Nanobody changes against a carrier domain, step by step

The target, a carrier domain-containing protein: MTATWQDVRAWILRRNPELTEDDVDPETDIFESRIVDSLQFVELVLHIEELRGEMMEFTSVDLSAFRTLKDIEKNFLSV
The starting binder, a nanobody: DVQLVESGGGLVQPGGSLRLSCAASESIAGVDFMAWYRQGPGEQRELVAVIESDGIANYADSVKGRFTISRDNAKNMVYLLMSNLRPEDTAVYYCNRFVNHPWGQGTQVTVSS

Predicted structure:
């Protein structure tokens, strides 16, 4: 079963107990809104790599590929 | 493309300090994130610190208040100043741009009495 954007939201909420599901809209830019800081953002990217089961090449990929939960799902988690 | 070479590791007593260096083969000016990771004996590699292009830094809880990441864009260098070192800080330390799969050899830090 492939991970979904809801799985990413759950990951974020576990690390930010002051937030609720309403705070983490699937189309909100999670880094620019500072829902996650830079450490959590890099940790999330590493977690996505683990979920995919293969290494990702980021030398040509900018942060825009990870802007929203929907972008993460579309770009890295889709079936 | 970008090669990152770590140095500055060594043997140090608990409570001691070390400064690690990371030399980049290309300009790091404008690189959004630079990071230090570490991997202890029998452990998975873990993220230690991240510094943004404007100098904002964030740290893992295990090292907050003891480690300082910095970057010198003019020299293409990233540093990790480690203070009040503990035996559990023993690891191979790696630097990386964002998430870059060509890992360097790292630099060994050993904290032992």
């Amino acid at each position: 079963m492939t991970a979904t954007w809801q799985d990413v939201r759950a990951w974020i909420l576990r690390r930010n107990p002051e937030l609720t599901e309403d705070d983490v809209d699937p189309e909100t830019d999670i880094f620019e809104s500072r829902i996650v800081d830079s450490l959590q953002f890099v940790e999330l990217v590493l977690h996505i790599e683990e979920l995919r089961g293969e290494m990702m090449e980021f030398t040509s990929v900018d942060l825009s590929a990870f802007r929203t939960l929907k972008d993460i799902e579309k770009n890295f988690l889709s079936v | 493309d970008v090669q990152l070479v770590e140095s500055g590791g060594g043997l140090v007593q608990p409570g001691g300090s070390l400064r690690l260096s990371c030399a980049a083969s290309e300009s790091i000016a404008g690189v959004d994130f630079m990071a230090w990771y570490r991997q202890g004996p029998g452990e998975q590699r873990e993220l230690v610190a991240v510094i943004e292009s404007d100098g904002i830094a964030n740290y893992a809880d295990s090292v907050k208040g003891r480690f300082t990441i910095s970057r010198d864009n003019a020299k293409n260098m990233v540093y990790l100043l480690m203070s009040n070192l503990r035996p559990e800080d023993t690891a191979v330390y790696y630097c990386n741009r964002f998430v870059n799969h060509p890992w360097g050899q790292g630099t060994q830090v050993t904290v032992s009495s």

Where on the target does the binder sit? On a largely greasy patch with charges around it. Target helices supply Phe31, Ser38, Leu39, Phe41, Val42, Glu43, Val45, Leu46 and Glu49. Target loops add Arg34, Asp37, Met55, Met56, Glu57, Phe58, Thr59, Ser60, Val61 and Leu63. Residues are counted straight along each chain, not by an antibody numbering scheme.

How are the outcomes known? Structures and binding effects alike are computed, and nothing here was measured in the laboratory. Each step is compared with the template, meaning the best design so far.

What happens when the starting design takes Asn58Asp/Val99Thr/His101Tyr? Asn58, in the second binding loop (CDR2), touches target Asp37 and hydrogen-bonds to target Ser38. In the third loop (CDR3), Val99 lies against target Val45, Leu46 and Phe58, and His101 against Met55. With all three changes the modelled interaction gets weaker, so the template stays. Asp58 keeps its hydrogen bond to Ser38 but now sits near Asp37 with the same negative charge, a likely source of repulsion. Thr99 keeps only Leu46 and gains a hydrogen bond to target Glu49, while Tyr101 finds no lasting partner.

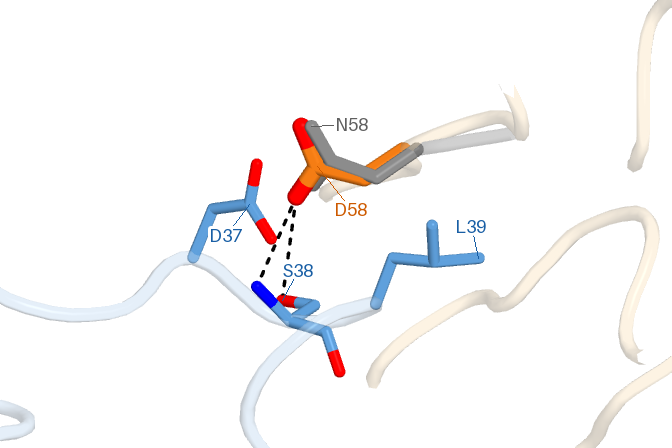
Asn58Asp beside target Asp37, Ser38 and Leu39, with the old side chain gray, the new one orange and the target's residues blue. Here and below, any dashes link polar atoms that lie close in one sampled model; the discussion ignores those that don't recur across predictions.

What does Phe33Tyr/Glu52Arg/Tyr59Ile do to the same template? Phe33, in the first loop (CDR1), lies among target Phe31, Ser38, Phe41 and Leu63. Glu52 forms a salt bridge with target Arg34, and Tyr59 only grazes Leu39. The modelled interaction gets much weaker, and the template is kept. The binder's placement is too uncertain to read new contacts from. Arg52 would set positive charge against positive Arg34, which probably contributes.

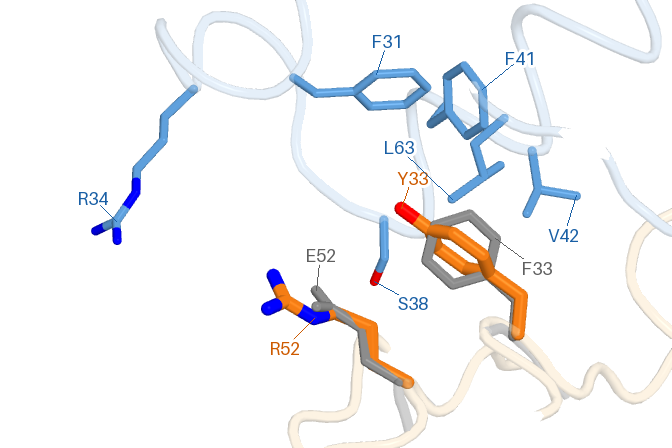
Phe33Tyr and Glu52Arg near target Phe31, Arg34, Ser38, Phe41, Val42 and Leu63.

And if Val50Thr/Asn58Asp/His101Phe are tried together? Val50, in CDR2, nestles against target Ser38, Leu39 and Val42; Asn58 and His101 have the contacts already described. Here too the modelled interaction becomes much weaker, leaving the template as it was. No reliable placement emerges, so the new contacts are unknown. Thr50 is more polar than valine, which may suit the greasy Leu39 and Val42 less well.

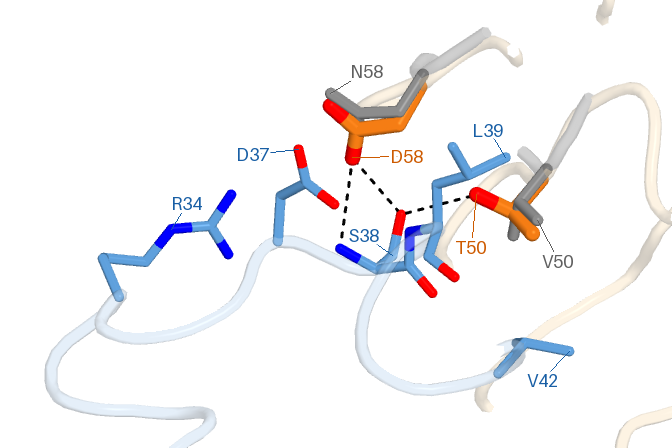
Val50Thr and Asn58Asp near target Arg34, Asp37, Ser38, Leu39 and Val42.

How does the template respond to Phe33Trp/Asn58Glu? These changes put a larger aromatic ring where Phe33 meets Phe31, Ser38, Phe41 and Leu63, and a negative charge where Asn58 meets Asp37 and Ser38. A much weaker modelled interaction follows, and neither change is carried forward. The model cannot place this binder dependably. Glu58 close to Asp37 would again pair like charges, a plausible part of the problem.

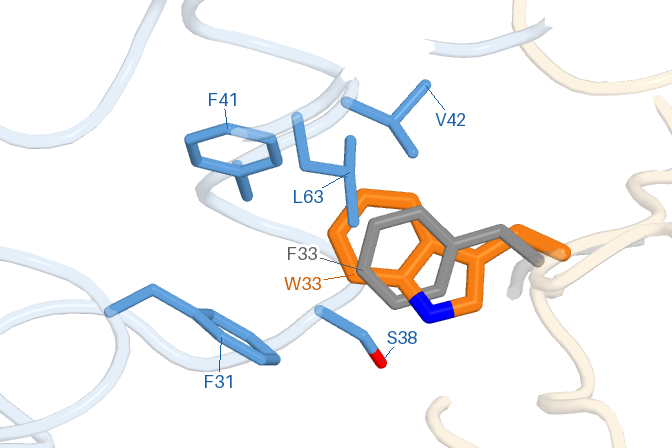
Phe33Trp near target Phe31, Ser38, Phe41, Val42 and Leu63.

What if the changes are Phe33Tyr/Phe98Pro/Val99Lys? In CDR3, Phe98 reaches target Phe41, Val42, Val45, Phe58, Leu63 and Phe66, while Val99 rests on Val45, Leu46 and Phe58. The modelled interaction gets much weaker, so the template remains. Its pose is again uncertain. Lys99 would bring a charged side chain to a greasy surface, which probably costs binding, though the three changes cannot be separated.

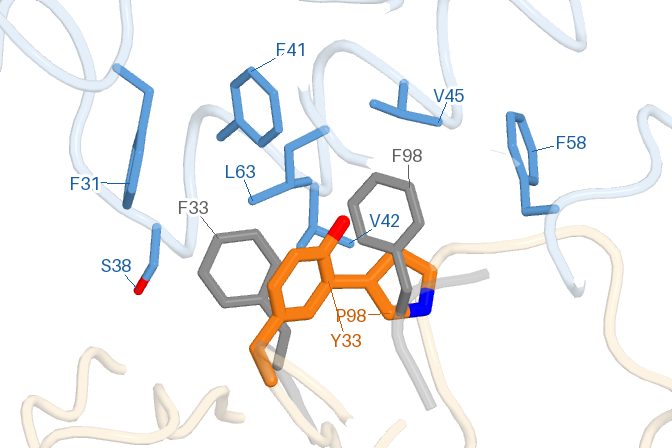
Phe33Tyr and Phe98Pro, laid onto the earlier design's pose, near target Phe31, Ser38, Phe41, Val42, Val45, Phe58 and Leu63.

Can the template take Glu52Asn/Tyr59Phe? Glu52 holds the salt bridge to target Arg34 and also touches Ser38; Tyr59 is only loosely near Leu39. Once more the modelled interaction gets much weaker, and the template does not change. Asn52 has no lasting target contact, while Phe59 still only brushes Leu39. Being neutral, asparagine cannot replace the salt bridge, a likely reason for the loss. Asp32 and Phe98 also lose contact with Leu63.

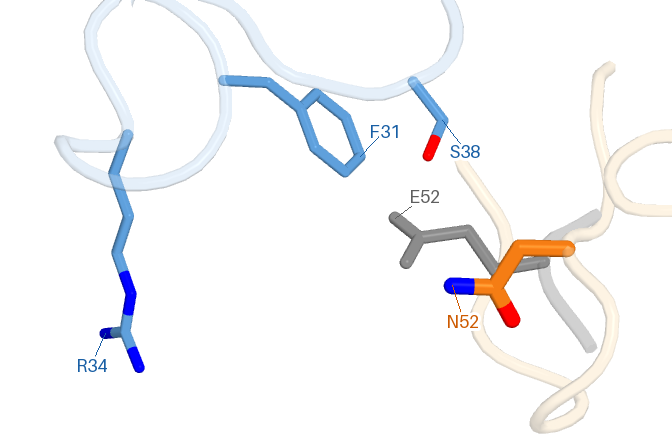
Glu52Asn near target Phe31, Arg34 and Ser38.

What follows from Asp32Ile/Phe33Leu/Asn100Ser? Asp32 touches target Leu63, Phe33 covers Phe31, Ser38, Phe41 and Leu63, and Asn100 is loosely near Thr59. This time the modelled interaction gets stronger, and all three changes join the template. Ile32 still meets Leu63, now with a greasy side chain that probably suits it better than aspartate's charge. Leu33 keeps Phe41 and Leu63, and Ser100 lies loosely near Phe58. Elsewhere, the binder's Tyr37 gains Leu46 and Glu52 gains Phe31.

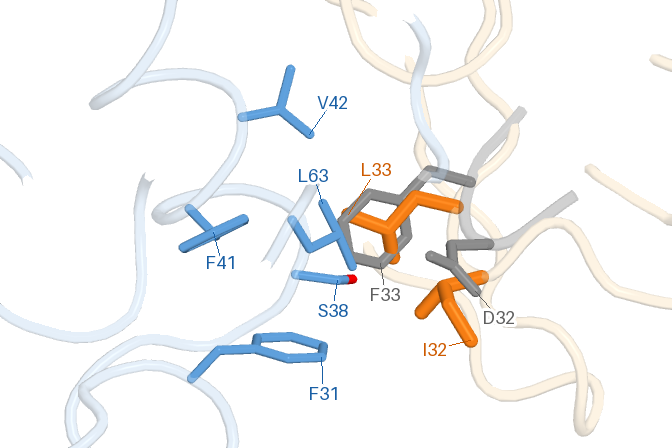
Asp32Ile and Phe33Leu near target Phe31, Ser38, Phe41, Val42 and Leu63.

Building on that template, what do Ser53Asn/Phe98Val bring? Ser53 has no steady target partner, whereas Phe98 spreads over Phe41, Val42, Val45, Phe58, Leu63 and Phe66. The modelled interaction is stronger again, and both changes are kept. Val98 holds Val42, Val45 and Phe58; Asn53 still touches nothing lasting. The backbones of Ile32 and Leu33 now hydrogen-bond to target Ser60. The smaller valine may leave room for this arrangement, though the two changes were made together.

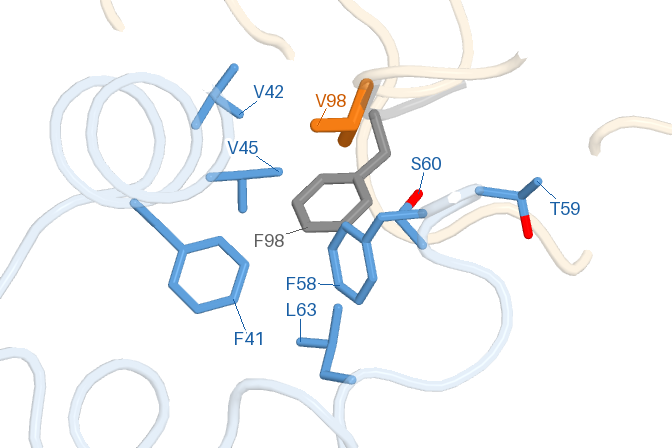
Phe98Val near target Phe41, Val42, Val45, Phe58, Thr59, Ser60 and Leu63.

Does Gly30Ala/Val31Thr matter at the edge of CDR1? Gly30 lies loosely near target Ser60 and Val61, and Val31 near Thr59, Ser60 and Val61. The modelled interaction stays about the same, and the template is left alone. Both new residues keep these light contacts, and the only listed loss is Asn58's contact with Leu39. Small side chains at the rim may simply have little influence.

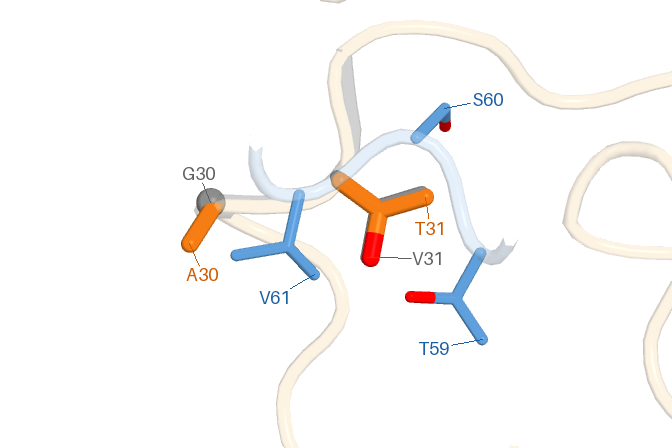
Gly30Ala and Val31Thr near target Thr59, Ser60 and Val61.

What happens with Gly30Arg/Asn58Thr/His101Trp? In this template Asn58 touches Asp37 and Leu39 and hydrogen-bonds to Ser38. His101 touches Met55 and Glu57, with hydrogen bonds to Glu49, Glu57 and the backbone of Met56. The modelled interaction gets much weaker, and none of the changes is retained. Thr58 keeps Asp37 and bonds to the backbone of Leu39, but Arg30 and Trp101 have no lasting contact. Tryptophan's bulk may not fit where histidine did. The CDR1 hydrogen bonds to Ser60 also vanish.

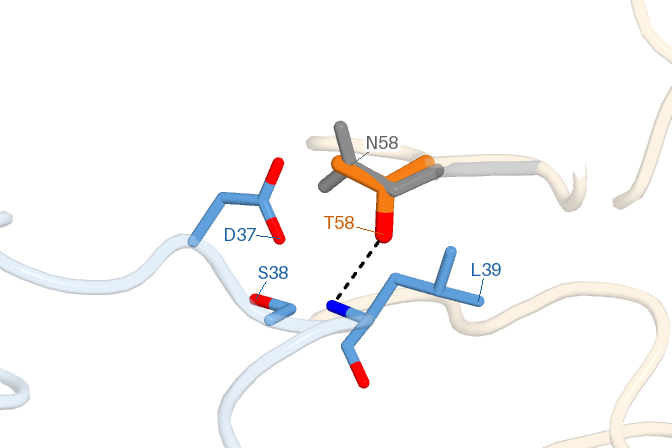
Asn58Thr near target Asp37, Ser38 and Leu39.

How does Val31Gly/Ile32Thr fare? Val31 is a light neighbor of target Thr59, Ser60 and Val61; Ile32 touches Leu63 and shares a backbone hydrogen bond with Ser60. The result is a much weaker modelled interaction, with the template unchanged. Neither new residue keeps a steady contact, and Leu33 loses its touch and backbone hydrogen bond to Ser60. Threonine is less greasy than isoleucine, so it probably suits Leu63 less well.

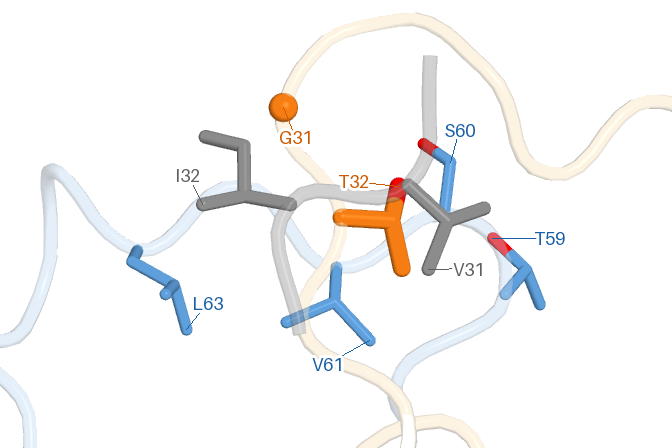
Val31Gly and Ile32Thr near target Thr59, Ser60, Val61 and Leu63.

What of Leu33His/Val50Thr? Leu33 touches target Phe41 and Ser60, and its backbone hydrogen-bonds to Ser60; Val50 sits against Ser38, Leu39 and Val42. The modelled interaction gets much weaker, so the template stands. There is no trustworthy arrangement to examine. Both changes put more polar side chains against greasy target residues, which is a reasonable but unproven explanation.

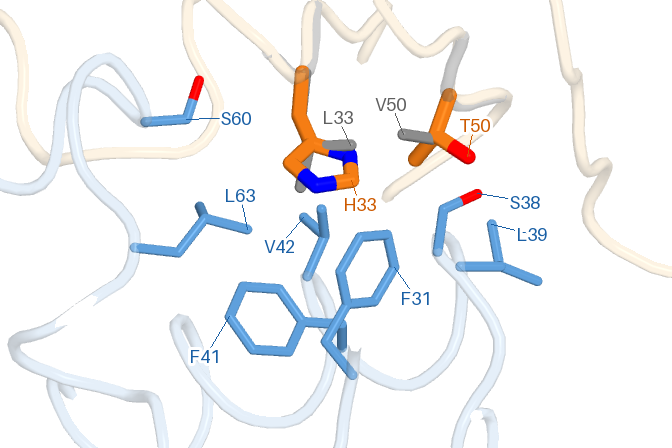
Leu33His and Val50Thr, laid onto the earlier design's pose, near target Phe31, Ser38, Leu39, Phe41, Val42, Ser60 and Leu63.

Would Ile32Asn/Leu33Tyr use the CDR1 site differently? Ile32 offers its contact with Leu63 and backbone bond to Ser60, and Leu33 its contacts with Phe41 and Ser60. The modelled interaction drops sharply, and the template is retained. Tyr33 reaches more residues, namely Phe31, Ser38, Phe41, Val42 and Leu63, yet Asn32 reaches none steadily. The hydrogen bonds to Ser60 are lost, as is the backbone bond between Val99 and target Phe58. Polar Asn32 is probably a poor match for Leu63.

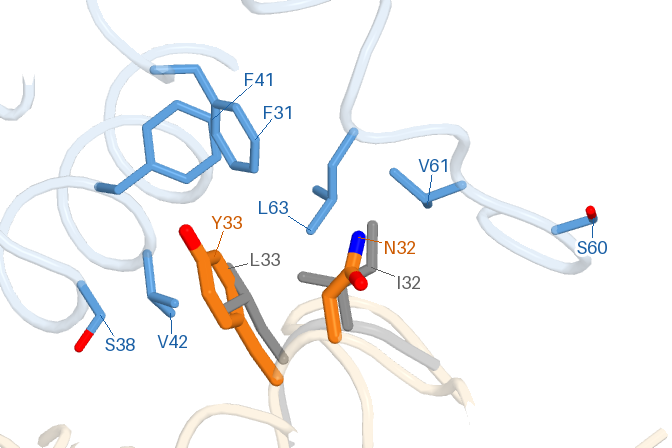
Ile32Asn and Leu33Tyr near target Phe31, Ser38, Phe41, Val42, Ser60, Val61 and Leu63.

What if CDR3 takes Val98Leu/Val99Thr? Val98 touches target Val42, Val45 and Phe58. Val99 touches Met56 and Phe58 and shares a backbone hydrogen bond with Phe58. With both changes the modelled interaction gets much weaker; the template carries on as before. Leu98 keeps Val42 and Val45 but loses Phe58, and Thr99 touches only Leu46. The CDR1 bonds to Ser60 disappear too. Threonine's added polarity may suit this greasy region less well.

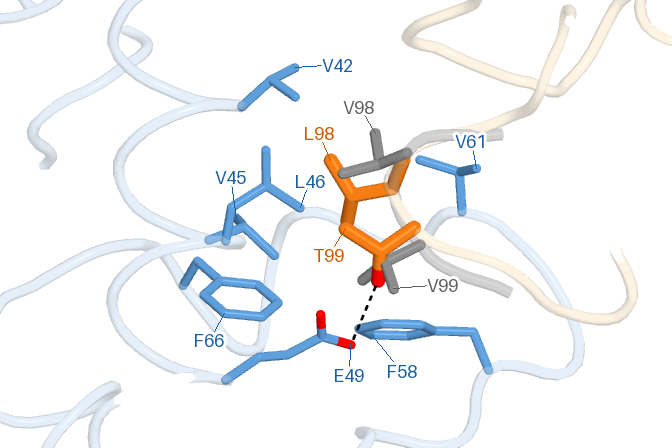
Val98Leu and Val99Thr near target Val42, Val45, Leu46, Glu49, Phe58, Val61 and Phe66.

How about Ile32Thr/Leu33Phe/Tyr59Ile? Ile32 and Leu33 hold Leu63, Phe41 and Ser60 as before, while Tyr59 only skims Leu39. Again the modelled interaction becomes much weaker, and no change is adopted. Phe33 touches Phe31, Ser38, Phe41, Val42 and Leu63, and Thr32 keeps Leu63, but the Ser60 bonds go. CDR3 loses contacts with Phe58 and Glu57. The larger Phe33 may disturb the arrangement, though the step does not isolate it.

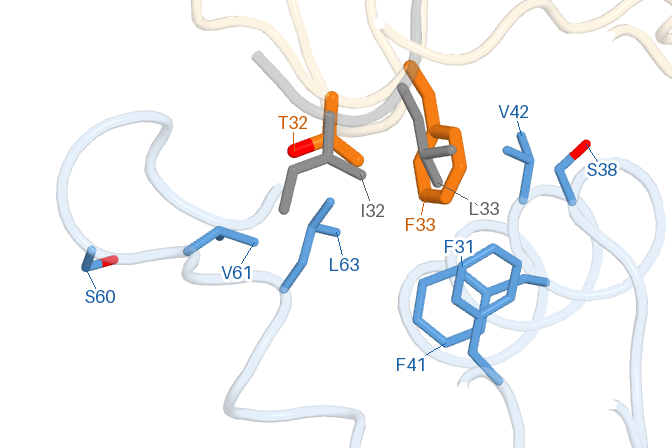
Ile32Thr and Leu33Phe near target Phe31, Ser38, Phe41, Val42, Ser60, Val61 and Leu63.

What does Ser100Tyr/His101Tyr do? Ser100 hydrogen-bonds to target Glu57, and His101 holds Glu49, Met55, Met56 and Glu57 through the contacts described earlier. The modelled interaction gets much weaker, and the template stays put. Tyr100 lies only lightly against Met56 and Glu57, and Tyr101 has no lasting partner. Two bulky rings side by side may crowd this spot. The Ser60 hydrogen bonds of CDR1 are absent as well.

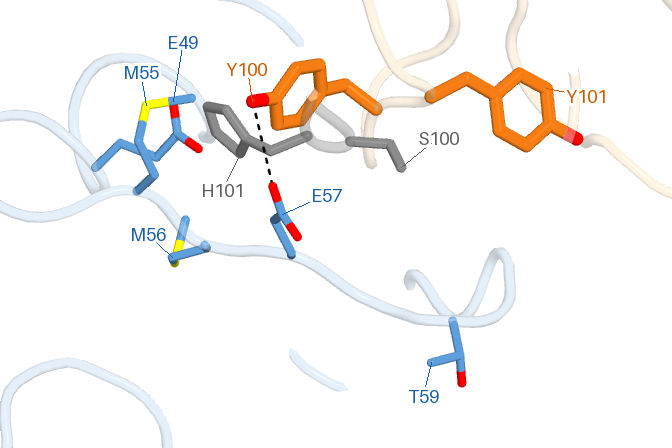
Ser100Tyr and His101Tyr near target Glu49, Met55, Met56, Glu57 and Thr59.

And Gly30Asp/Arg97Phe/Val98Ile? Gly30 is loosely near target Ser60 and Val61, Arg97 touches Thr59, and Val98 covers Val42, Val45 and Phe58. The modelled interaction gets weaker, so the template persists. Asp30 touches Val61, Phe97 moves to Ser60, and Ile98 adds Leu63 to valine's contacts. However, Leu33 loses Ser60 and Tyr37 loses Leu46. These mixed gains and losses do not clearly explain the result.

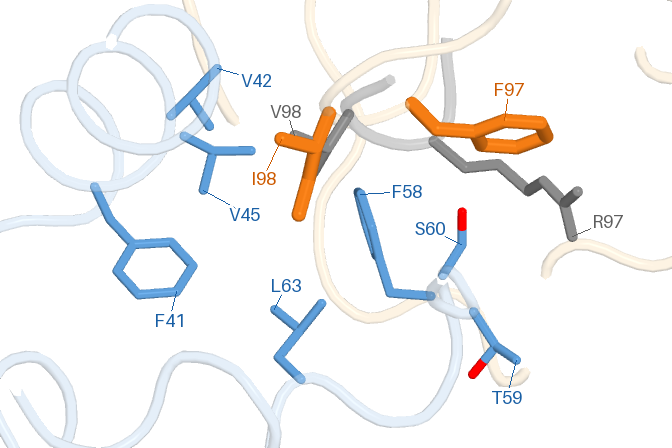
Arg97Phe and Val98Ile near target Phe41, Val42, Val45, Phe58, Thr59, Ser60 and Leu63.

What if Tyr59Gly/Val99Gly removes two side chains? Tyr59 is a slight neighbor of Leu39, while Val99 touches Met56 and Phe58 and pairs with Phe58 through the backbone. The modelled interaction gets much weaker, and both changes are set aside. The whole binder shifts, and Gly99 now shares a backbone hydrogen bond with Val61 instead. Glycine has no side chain to cover Met56 and Phe58, a likely part of the loss.

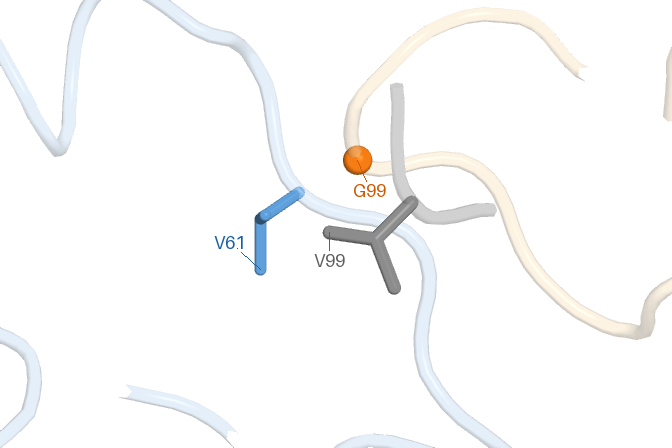
Val99Gly near target Val61, with the old binder laid onto the new pose.

Finally, what does Asp54Ser/His101Tyr do? Asp54 has no steady target contact, and His101 has its contacts with Glu49, Met55, Met56 and Glu57. The modelled interaction gets stronger, and both changes enter the template. Tyr101 keeps Met55 and the hydrogen bonds to Glu49 and, through its own backbone, Glu57, but loses the bond to Met56's backbone. The contacts alone do not explain the gain. Removing Asp54's negative charge may help against this acid-rich target.

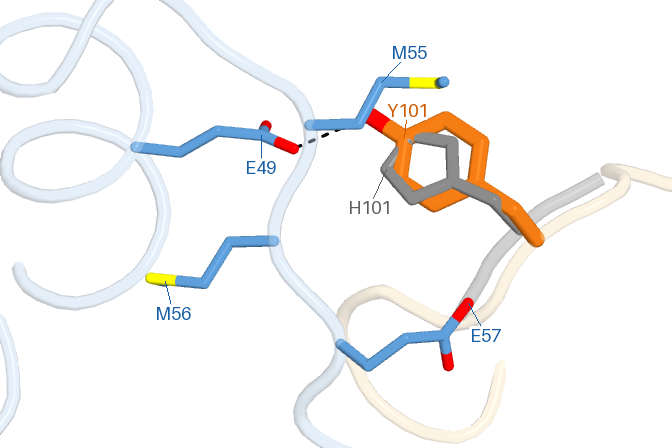
His101Tyr near target Glu49, Met55, Met56 and Glu57.

Which design is best overall? It is this last one, with a much stronger modelled interaction than the start. It carries Asp32Ile, Phe33Leu, Ser53Asn, Asp54Ser, Phe98Val, Asn100Ser and His101Tyr.

The final binder: DVQLVESGGGLVQPGGSLRLSCAASESIAGVILMAWYRQGPGEQRELVAVIENSGIANYADSVKGRFTISRDNAKNMVYLLMSNLRPEDTAVYYCNRVVSYPWGQGTQVTVSS

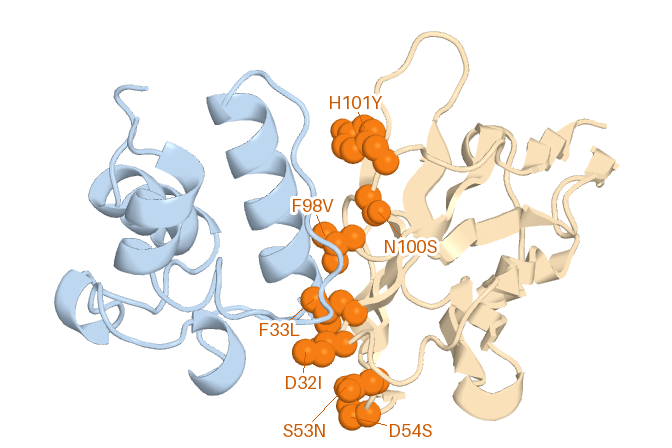
The whole final complex, with the target pale blue, the binder pale orange and the side chains that differ from the start as orange spheres.

What, then, does this target want from a binder? The predictions favor greasy side chains of modest size at the center: Ile32 by target Leu63, Leu33 by Phe41, Val50 by Leu39 and Val42, and Val98 by Val42, Val45 and Phe58. Larger or more polar replacements at 33 do poorly, as do threonine at 50 and threonine or asparagine at 32. Val99 is also favored over threonine, lysine or glycine. Every one of these trials changed other residues too, so the lessons are tendencies.

Around that center, the predictions favor a negative charge at 52 to pair with Arg34, and neutral Asn58 beside Asp37. Acidic residues at 58 are best avoided, and threonine there also appears in a weaker combination. Small Ser100 near Glu57 looks safer than tyrosine. Tyr101 depends on its surroundings: it appears in two weaker combinations before the favorable one, while phenylalanine and tryptophan appear only in weaker ones. Finally, more contacts do not guarantee a better prediction. Keeping CDR1's backbone hydrogen bonds to Ser60 while filling the greasy patch looks like the safer aim.